Side-chain swaps in an antibody Fv against Virulence-associated protein I

The target is Virulence-associated protein I: MSIPAGKNEMPAIHPGEILREEYLKPMGLSAHALAKALHVSPSRINEIVREQRGITADTALRLVRYFGGDAQSWLNMQTAYDLKMAEQDKQSINIIIPLSTDARNVEL

The starting Fv, numbered sequentially along its heavy (H:) and light (L:) chains, is: VH: QVQLVQSGAEVKKPGSSVKVSCKASGGYDRRLRIHWVRQAPGQGLEYLGYISPYFGMFNYNEKFKGRVTITADKSTSTAYMELSSLRSEDTAVYYCARGETDDGTISIDYWGQGTMVTVSS VL: DVVMTQSPLSLPVTLGQPASISCRSSQSLLRSGGINLLYWFQQRPGQSPRRLIYKASERYSGVPDRFSGSGSGTDFTLKISRVEAEDVGVYYCMQTRTLIPTFGQGTKLEIK

The two are predicted to dock like this:
Amino acid sequence: MSIPAGKNEMPAIHPGEILREEYLKPMGLSAHALAKALHVSPSRINEIVREQRGITADTALRLVRYFGGDAQSWLNMQTAYDLKMAEQDKQSINIIIPLSTDARNVEL
Amino acid sequence: QVQLVQSGAEVKKPGSSVKVSCKASGGYDRRLRIHWVRQAPGQGLEYLGYISPYFGMFNYNEKFKGRVTITADKSTSTAYMELSSLRSEDTAVYYCARGETDDGTISIDYWGQGTMVTVSS
Amino acid sequence: DVVMTQSPLSLPVTLGQPASISCRSSQSLLRSGGINLLYWFQQRPGQSPRRLIYKASERYSGVPDRFSGSGSGTDFTLKISRVEAEDVGVYYCMQTRTLIPTFGQGTKLEIK
């Protein structure tokens, strides 16, 4: 499912894209070198930059310690991504009847 | 095509703060950065920091950390730079500038007109 | 910190003659993939800076072809093949190899 073109709507953006494209590439820093600097496994960083793993609070704090900035910004990106991805696959959500229309609870 | 319009000149006393605004005509996208650079009279350019307004990602030159705050309002396409605990050495023209990150290259492409901030007693 | 050192700091030139401005960085600006993260800006008297060169040698659209950039690693040069009156101003190099960019001190180009 894709976001409609022509409305300036952005596609879902994984934090790994930002880490790769705005931090690692400009600085010529490999995922392996970053993992060493952050004292985490190379697989954690590799999976993040491949957009296969999210940013946790622990990872965000380590990134901010190393690069500066604000951990909340990383987590806000992750939350926004998770919501966009969940909205694209809403089958299990759409079976929920909104309370405003749920006839099963009329006696409250 | 892209215009950056900054707030007007300011005269400030030592110890006070200044907040300079920078409105972009083109809106904000995910790869856009707003940079802040200053230039003291007769001196060169000095980088203060940046913000990526779409996500609120920011960073500061260590020299100004603790005194500078850079923010943005996506709804008005306006970025702000606030410098506190002003000294006479902070007298400068403050520029905002816009650039994109593309293929691992970070650029500074368009500059605002500058805002003169004068700190005097 | 990456220190950017320009020379000369003042460059008087006769109209129509070439000019050459050197920029040296304290660390290599060469990224993997062969890209040098070095930029040149021009600031005419009383104006905001304007972009000239990116990736050490690439001119932005609208920049006259008398401007050229060269160099790699730590040593870079901006050349103006024939100086015109409108070229008067201060020229800055800038690096983005680090997360926080740094500028050279500037080179003031003047007409003799």
């Amino acid at each position: 499912m894709s976001i409609p073109a022509g409305k300036n709507e952005m596609p879902a953006i994984h934090p790994g894209e930002i880490l790769r494209e705005e931090y690692l590439k400009p600085m010529g820093l490999s995922a392996h070198a970053l993992a060493k600097a952050l004292h985490v496994s190379p697989s954690r960083i590799n999976e993040i930059v491949r957009e296969q793993r999210g940013i946790t609070a622990d990872t965000a704090l380590r990134l901010v310690r190393y690069f500066g900035g604000d951990a909340q910004s990383w987590l806000n990106m992750q939350t926004a991504y998770d919501l966009k991805m969940a909205e694209q696959d809403k089958q299990s959500i759409n079976i929920i009847i909104p309370l405003s229309t749920d006839a099963r609870n009329v006696e409250l | 095509q892209v215009q950056l319009v900054q707030s007007g000149a300011e005269v400030k006393k030592p110890g006070s703060s200044v907040k300079v605004s920078c409105k972009a005509s083109g809106g904000y996208d995910r790869r856009l950065r707003i940079h802040w650079v200053r230039q003291a009279p007769g001196q060169g350019l000095e980088y203060l920091g940046y913000i990526s307004p779409y996500f609120g990602m920011f960073n500061y030159n260590e020299k100004f950390k603790g005194r500078v705050t850079i923010t943005a309002d996506k709804s008005t396409s306006t970025a702000y730079m606030e410098l506190s605990s002003l000294r006479s050495e902070d007298t400068a023209v403050y520029y905002c500038a816009r650039g994109e990150t593309d293929d691992g290259t970070i650029s500074i492409d368009y500059w605002g007109q500058g805002t003169m901030v004068t700190v005097s007693s | 910190d990456v220190v950017m050192t320009q020379s000369p700091l003042s460059l008087p030139v006769t109209l129509g003659q070439p000019a050459s401005i050197s920029c040296r960085s304290s660390q290599s600006l060469l990224r993997s993939g062969g890209i040098n993260l070095l930029y040149w800006f021009q600031q005419r008297p009383g104006q905001s800076p304007r972009r000239l060169i990116y990736k050490a040698s690439e001119r932005y659209s609208g920049v006259p072809d008398r401007f050229s950039g060269s160099g790699s690693g730590t040593d870079f040069t901006l050349k103006i093949s024939r100086v015109e009156a409108e070229d008067v101003g201060v020229y800055y190099c800038m690096q983005t190899r680090t997360l926080i960019p740094t500028f050279g001190q500037g080179t003031k180009l003047e007409i003799k």

All structures here are computed rather than measured, so every effect on binding is a prediction.

1. In a word, the prediction for leucine in place of H:Met57 with glutamine in place of L:Arg31 is neutral. Leucine covers the same Ser73, Trp74 and Met77 as methionine (target residues carry no prefix), suggesting that either hydrophobic side chain suits this helical patch. Glutamine only grazes Lys25 and Pro26, whereas arginine rests against Pro26. The starting design remains the reference, the best so far, on which each mutant is built and against which it is judged.

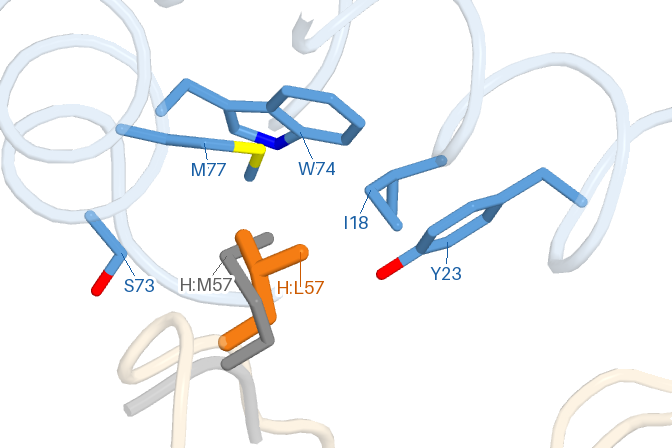
Leucine (new, orange) in place of H:Met57 (old, gray), with target residues including Ser73, Trp74 and Met77 in blue. Throughout, dashed lines are the polar contacts of just the one model drawn; the text goes by what most predictions agree on, which may be fewer bonds.

2. Arginine in place of H:Tyr54, in CDR-H2, has a neutral influence on predicted binding. Its packing moves from Met10 to Ile13, which H:Arg30 releases, and hydrogen bonds form elsewhere to Tyr23 and the Lys25 backbone. An aromatic ring seems dispensable beside this target loop.

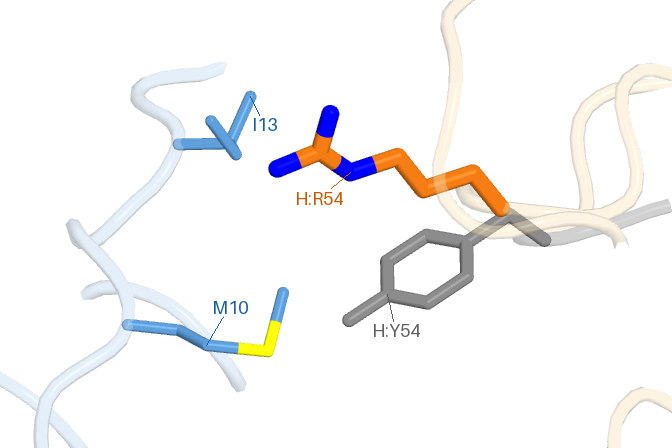
Arginine in place of H:Tyr54, with Met10 and Ile13.

3. The mutant with glutamate in place of H:Ser52 and phenylalanine in place of L:Arg31 is, as modelled, a far weaker binder. No reliable pose emerges. The serine lies near Glu22, so an acid there may be repelled, but the light-chain swap beside Pro26 could also be responsible.

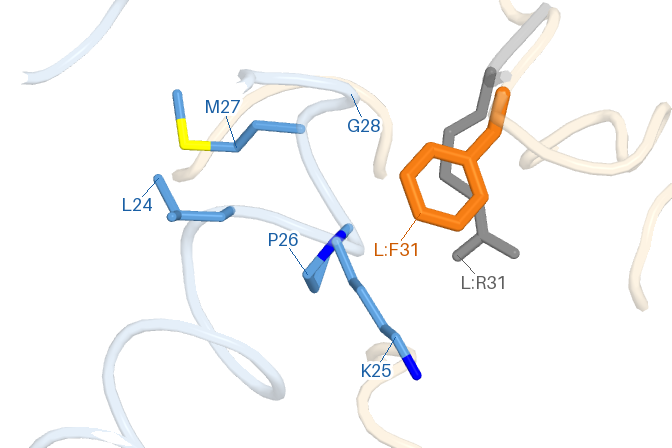
Phenylalanine in place of L:Arg31, with target residues Leu24 to Gly28.

4. The predicted effect of lysine in place of H:Arg31 can be summed up as neutral. This CDR-H1 arginine forms a salt bridge with Glu17 and leans on Glu21, while lysine merely brushes Glu17 and Glu22. Positive charge near these acids may matter more than any particular bridge.

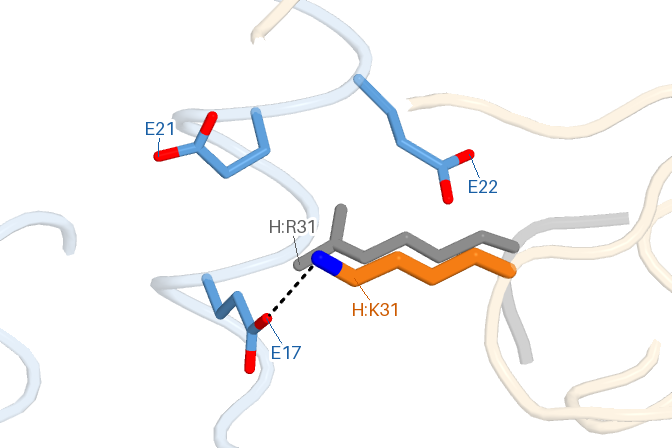
Lysine in place of H:Arg31, with Glu17, Glu21 and Glu22.

5. Arginine in place of H:Gly104, within CDR-H3, neither favors nor disfavors computed binding. Both residues skim the target near Pro26. Elsewhere, H:Arg31 trades its bridge to Glu17 for one to Glu21, among other shifts that apparently balance out.

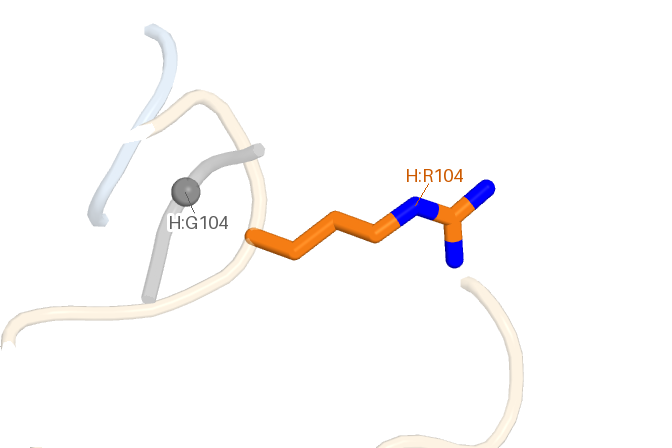
Arginine in place of H:Gly104, with the old binder laid onto the new pose and no target residue near enough to draw.

6. Modelled with the target, the mutant with leucine in place of H:Arg33 appears to bind far more weakly. Arginine holds Glu22 by both a salt bridge and a hydrogen bond to its backbone. A leucine side chain can supply neither, and the complex cannot be placed with confidence, suggesting that this CDR-H1 position is an anchor.

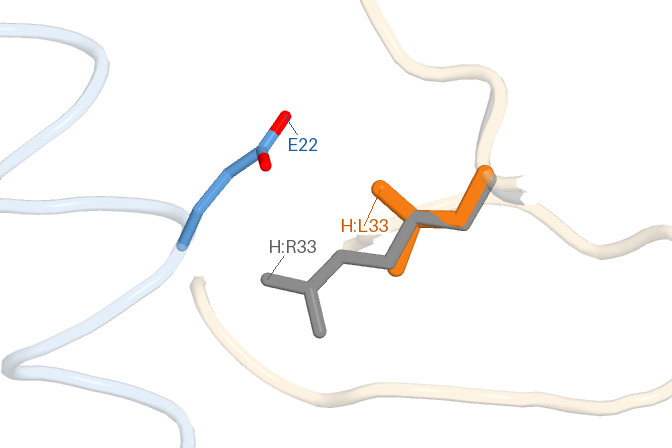
Leucine in place of H:Arg33, laid onto the earlier design's pose, with Glu22.

7. For leucine in place of H:Ile106, the one-word prediction is neutral. The differently branched side chain loses its hold on Pro26, while L:Arg31 gains a hydrogen bond to the Lys25 backbone, perhaps in compensation. The starting design is still the reference.

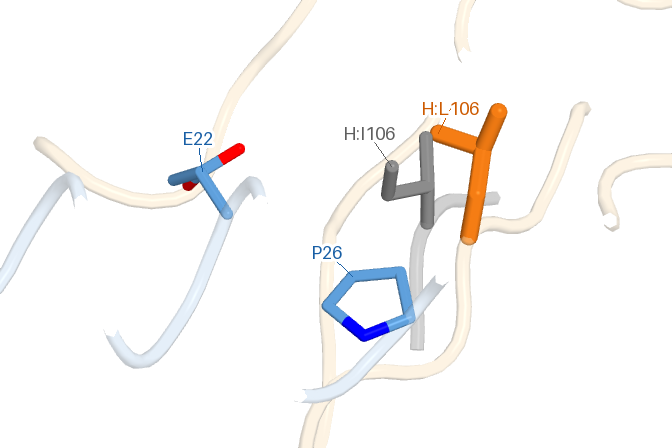
Leucine in place of H:Ile106, with Glu22 and Pro26.

8. Serine in place of H:Asp29, together with tyrosine in place of H:Phe55, favors predicted binding. Tyrosine keeps the ring's contacts with Ile13, Ile18 and Met77, reaches Glu22 and hydrogen-bonds to Glu17. Neither residue at H:29 engages the target steadily, although removing a negative charge may help near an acidic surface. Their contributions cannot be separated, and both swaps enter the reference.

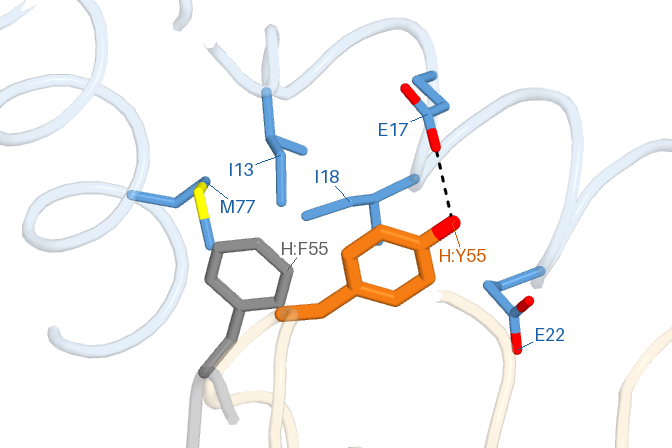
Tyrosine in place of H:Phe55, with Ile13, Glu17, Ile18, Glu22 and Met77.

9. The mutant carrying methionine in place of H:Arg31 is a much weaker binder in the model. Methionine lies against Glu17, Ile18, Glu21 and Glu22, but arginine's salt bridges to Glu21 and Glu22 vanish, as does the hydrogen bond from H:Thr101 to Glu22. Since lysine is tolerated, lost charge is the likely cause.

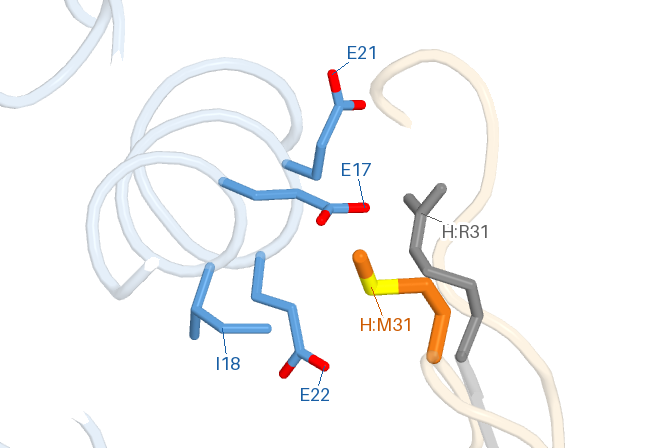
Methionine in place of H:Arg31, with Glu17, Ile18, Glu21 and Glu22.

10. Summed up briefly, the prediction for tyrosine in place of H:Arg33 with leucine in place of L:Arg31 is far worse. The swaps remove the arginine gripping Glu22 and the one lying along Lys25 to Gly28, and no trustworthy pose results. This echoes the earlier loss of H:Arg33, though the light-chain swap may contribute.

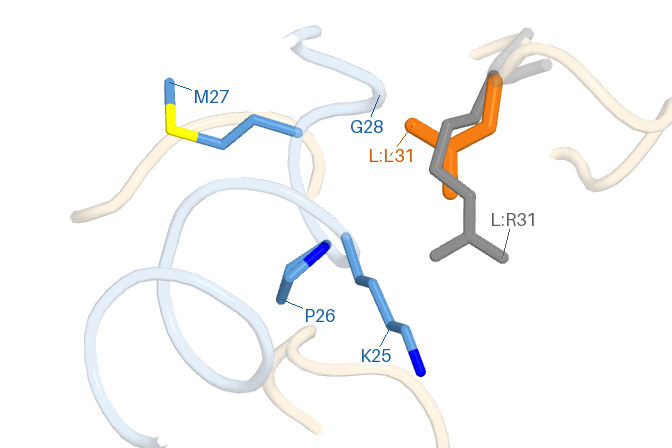
Leucine in place of L:Arg31, laid onto the earlier design's pose, with Lys25 to Gly28.

11. Proline in place of L:Leu99, within CDR-L3, is expected to favor binding. Proline retains Met27 and Phe67 but gives up Tyr23, which gains a hydrogen bond from H:Tyr50. H:Tyr54 also reaches Ile13, and H:Asn59 reaches Gly69. The compact ring may stiffen the loop or make room around Tyr23. This mutant becomes the reference.

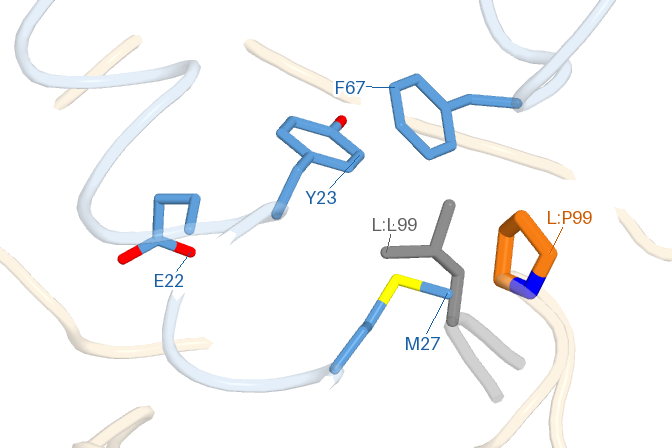
Proline in place of L:Leu99, with Tyr23, Met27 and Phe67.

12. With tyrosine in place of H:Arg31 and phenylalanine in place of H:Tyr54, the modelled mutant seems a weaker binder. Phenylalanine preserves the contacts with Met10 and Ile13, and tyrosine meets Glu21 where arginine, in this reference, only grazes Glu22. The contacts alone do not explain the decline. Lost charge at H:31 is plausible, but neither swap is isolated.

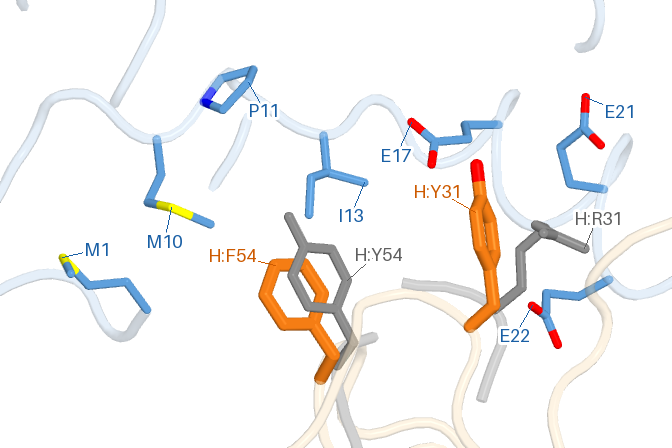
Tyrosine in place of H:Arg31 and phenylalanine in place of H:Tyr54, with Met10, Ile13, Glu21 and Glu22.

13. A single word for the predicted effect of methionine in place of H:Ser52 is better. Serine scarcely reaches Glu22, whereas the longer, uncharged methionine settles against it, and H:Met57 regains Met77. Filling this space in CDR-H2 probably tightens the fit. The swap is carried into the reference.

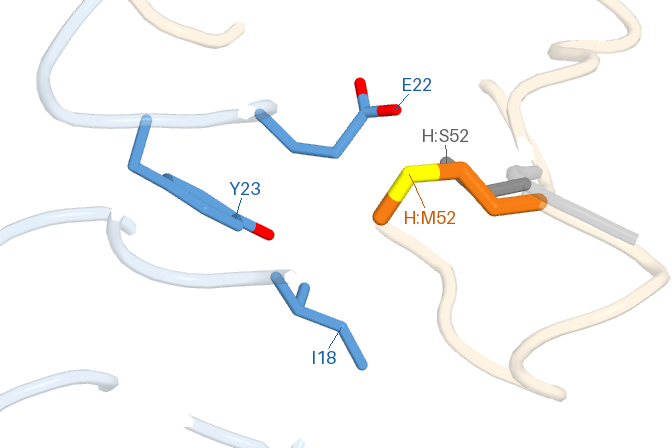
Methionine in place of H:Ser52, with Ile18, Glu22 and Tyr23.

14. Phenylalanine in place of L:Pro101, in CDR-L3, has a neutral influence on computed binding. Neither residue makes lasting contact with the target, and a new salt bridge between H:Asp103 and Lys25 brings no evident benefit. The reference keeps proline.

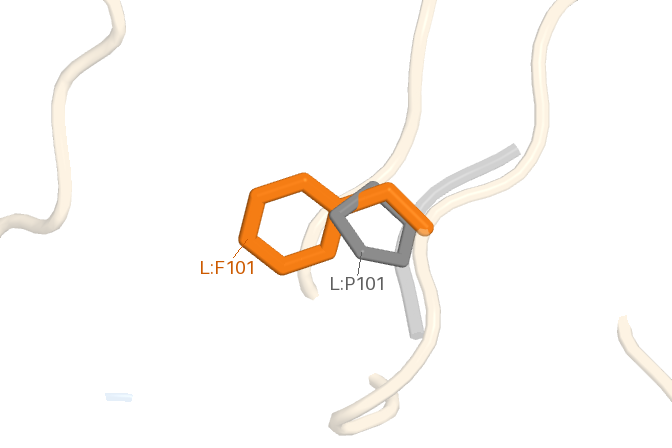
Phenylalanine in place of L:Pro101, with no target residue near enough to draw.

15. The mutant with tyrosine in place of H:Thr101, modelled in complex, appears to bind more weakly. Threonine both touches and hydrogen-bonds to Glu22, while tyrosine lies on Pro26 instead. Each has a hydroxyl, but presumably only the short side chain positions it for the glutamate.

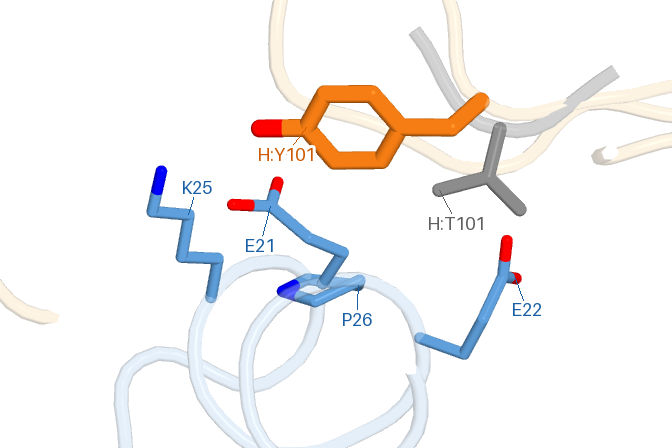
Tyrosine in place of H:Thr101, with Glu21, Glu22, Lys25 and Pro26.

16. For leucine in place of both H:Asn59 and L:Pro99, the prediction in a word is worse. At H:59, leucine still touches Gly68 but cannot reproduce the amide's hydrogen bonds to the Phe67 and Gly69 backbone. At L:99, it returns to Tyr23, and the bond from H:Tyr50 disappears. Either loss could outweigh the polar contacts gained elsewhere, and neither swap is kept.

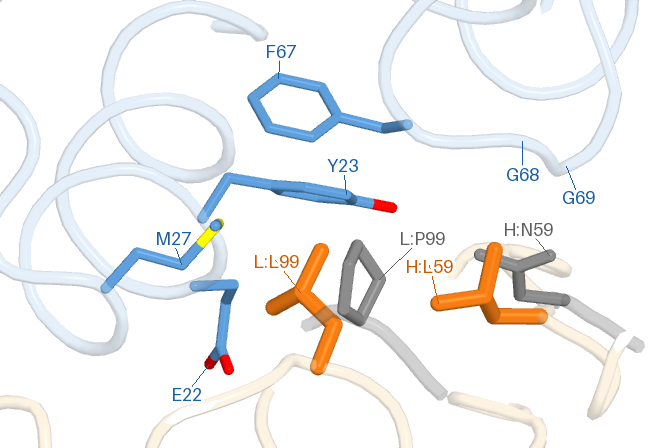
Leucine in place of H:Asn59 and L:Pro99, with Tyr23, Met27, Phe67, Gly68 and Gly69.

The best design overall is mutant 13, which carries H:Ser29, H:Met52, H:Tyr55 and L:Pro99. Its interface is modelled with confidence, and it is predicted to bind far better than the start. Its sequence is: VH: QVQLVQSGAEVKKPGSSVKVSCKASGGYSRRLRIHWVRQAPGQGLEYLGYIMPYYGMFNYNEKFKGRVTITADKSTSTAYMELSSLRSEDTAVYYCARGETDDGTISIDYWGQGTMVTVSS VL: DVVMTQSPLSLPVTLGQPASISCRSSQSLLRSGGINLLYWFQQRPGQSPRRLIYKASERYSGVPDRFSGSGSGTDFTLKISRVEAEDVGVYYCMQTRTPIPTFGQGTKLEIK

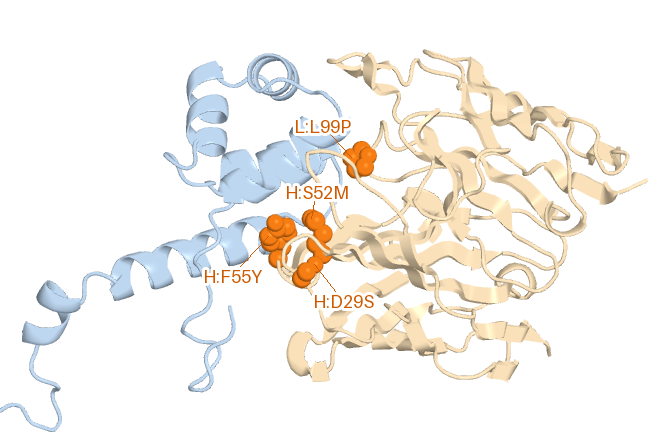
The final complex, with the target pale blue, the binder pale orange and side chains that differ from the start as orange spheres.

The predictions favor a binder that complements the acidic helix bearing Glu17, Glu21 and Glu22. That means arginine at H:33, a positive side chain at H:31, a small hydrogen-bonding residue at H:101 and methionine at H:52. Tyrosine at H:55, favored in combination with serine at H:29, links this acidic face to Ile13, Ile18 and Met77, while methionine or leucine at H:57 covers the patch around Trp74. Near Phe67, the models prefer proline at L:99 and probably a backbone-binding amide at H:59.

The predictions argue against uncharged replacements for H:Arg31 or H:Arg33, a bulky ring at H:101 and, less certainly, an acid at H:52. Larger side chains at the peripheral H:104 and L:101 bring no predicted gain.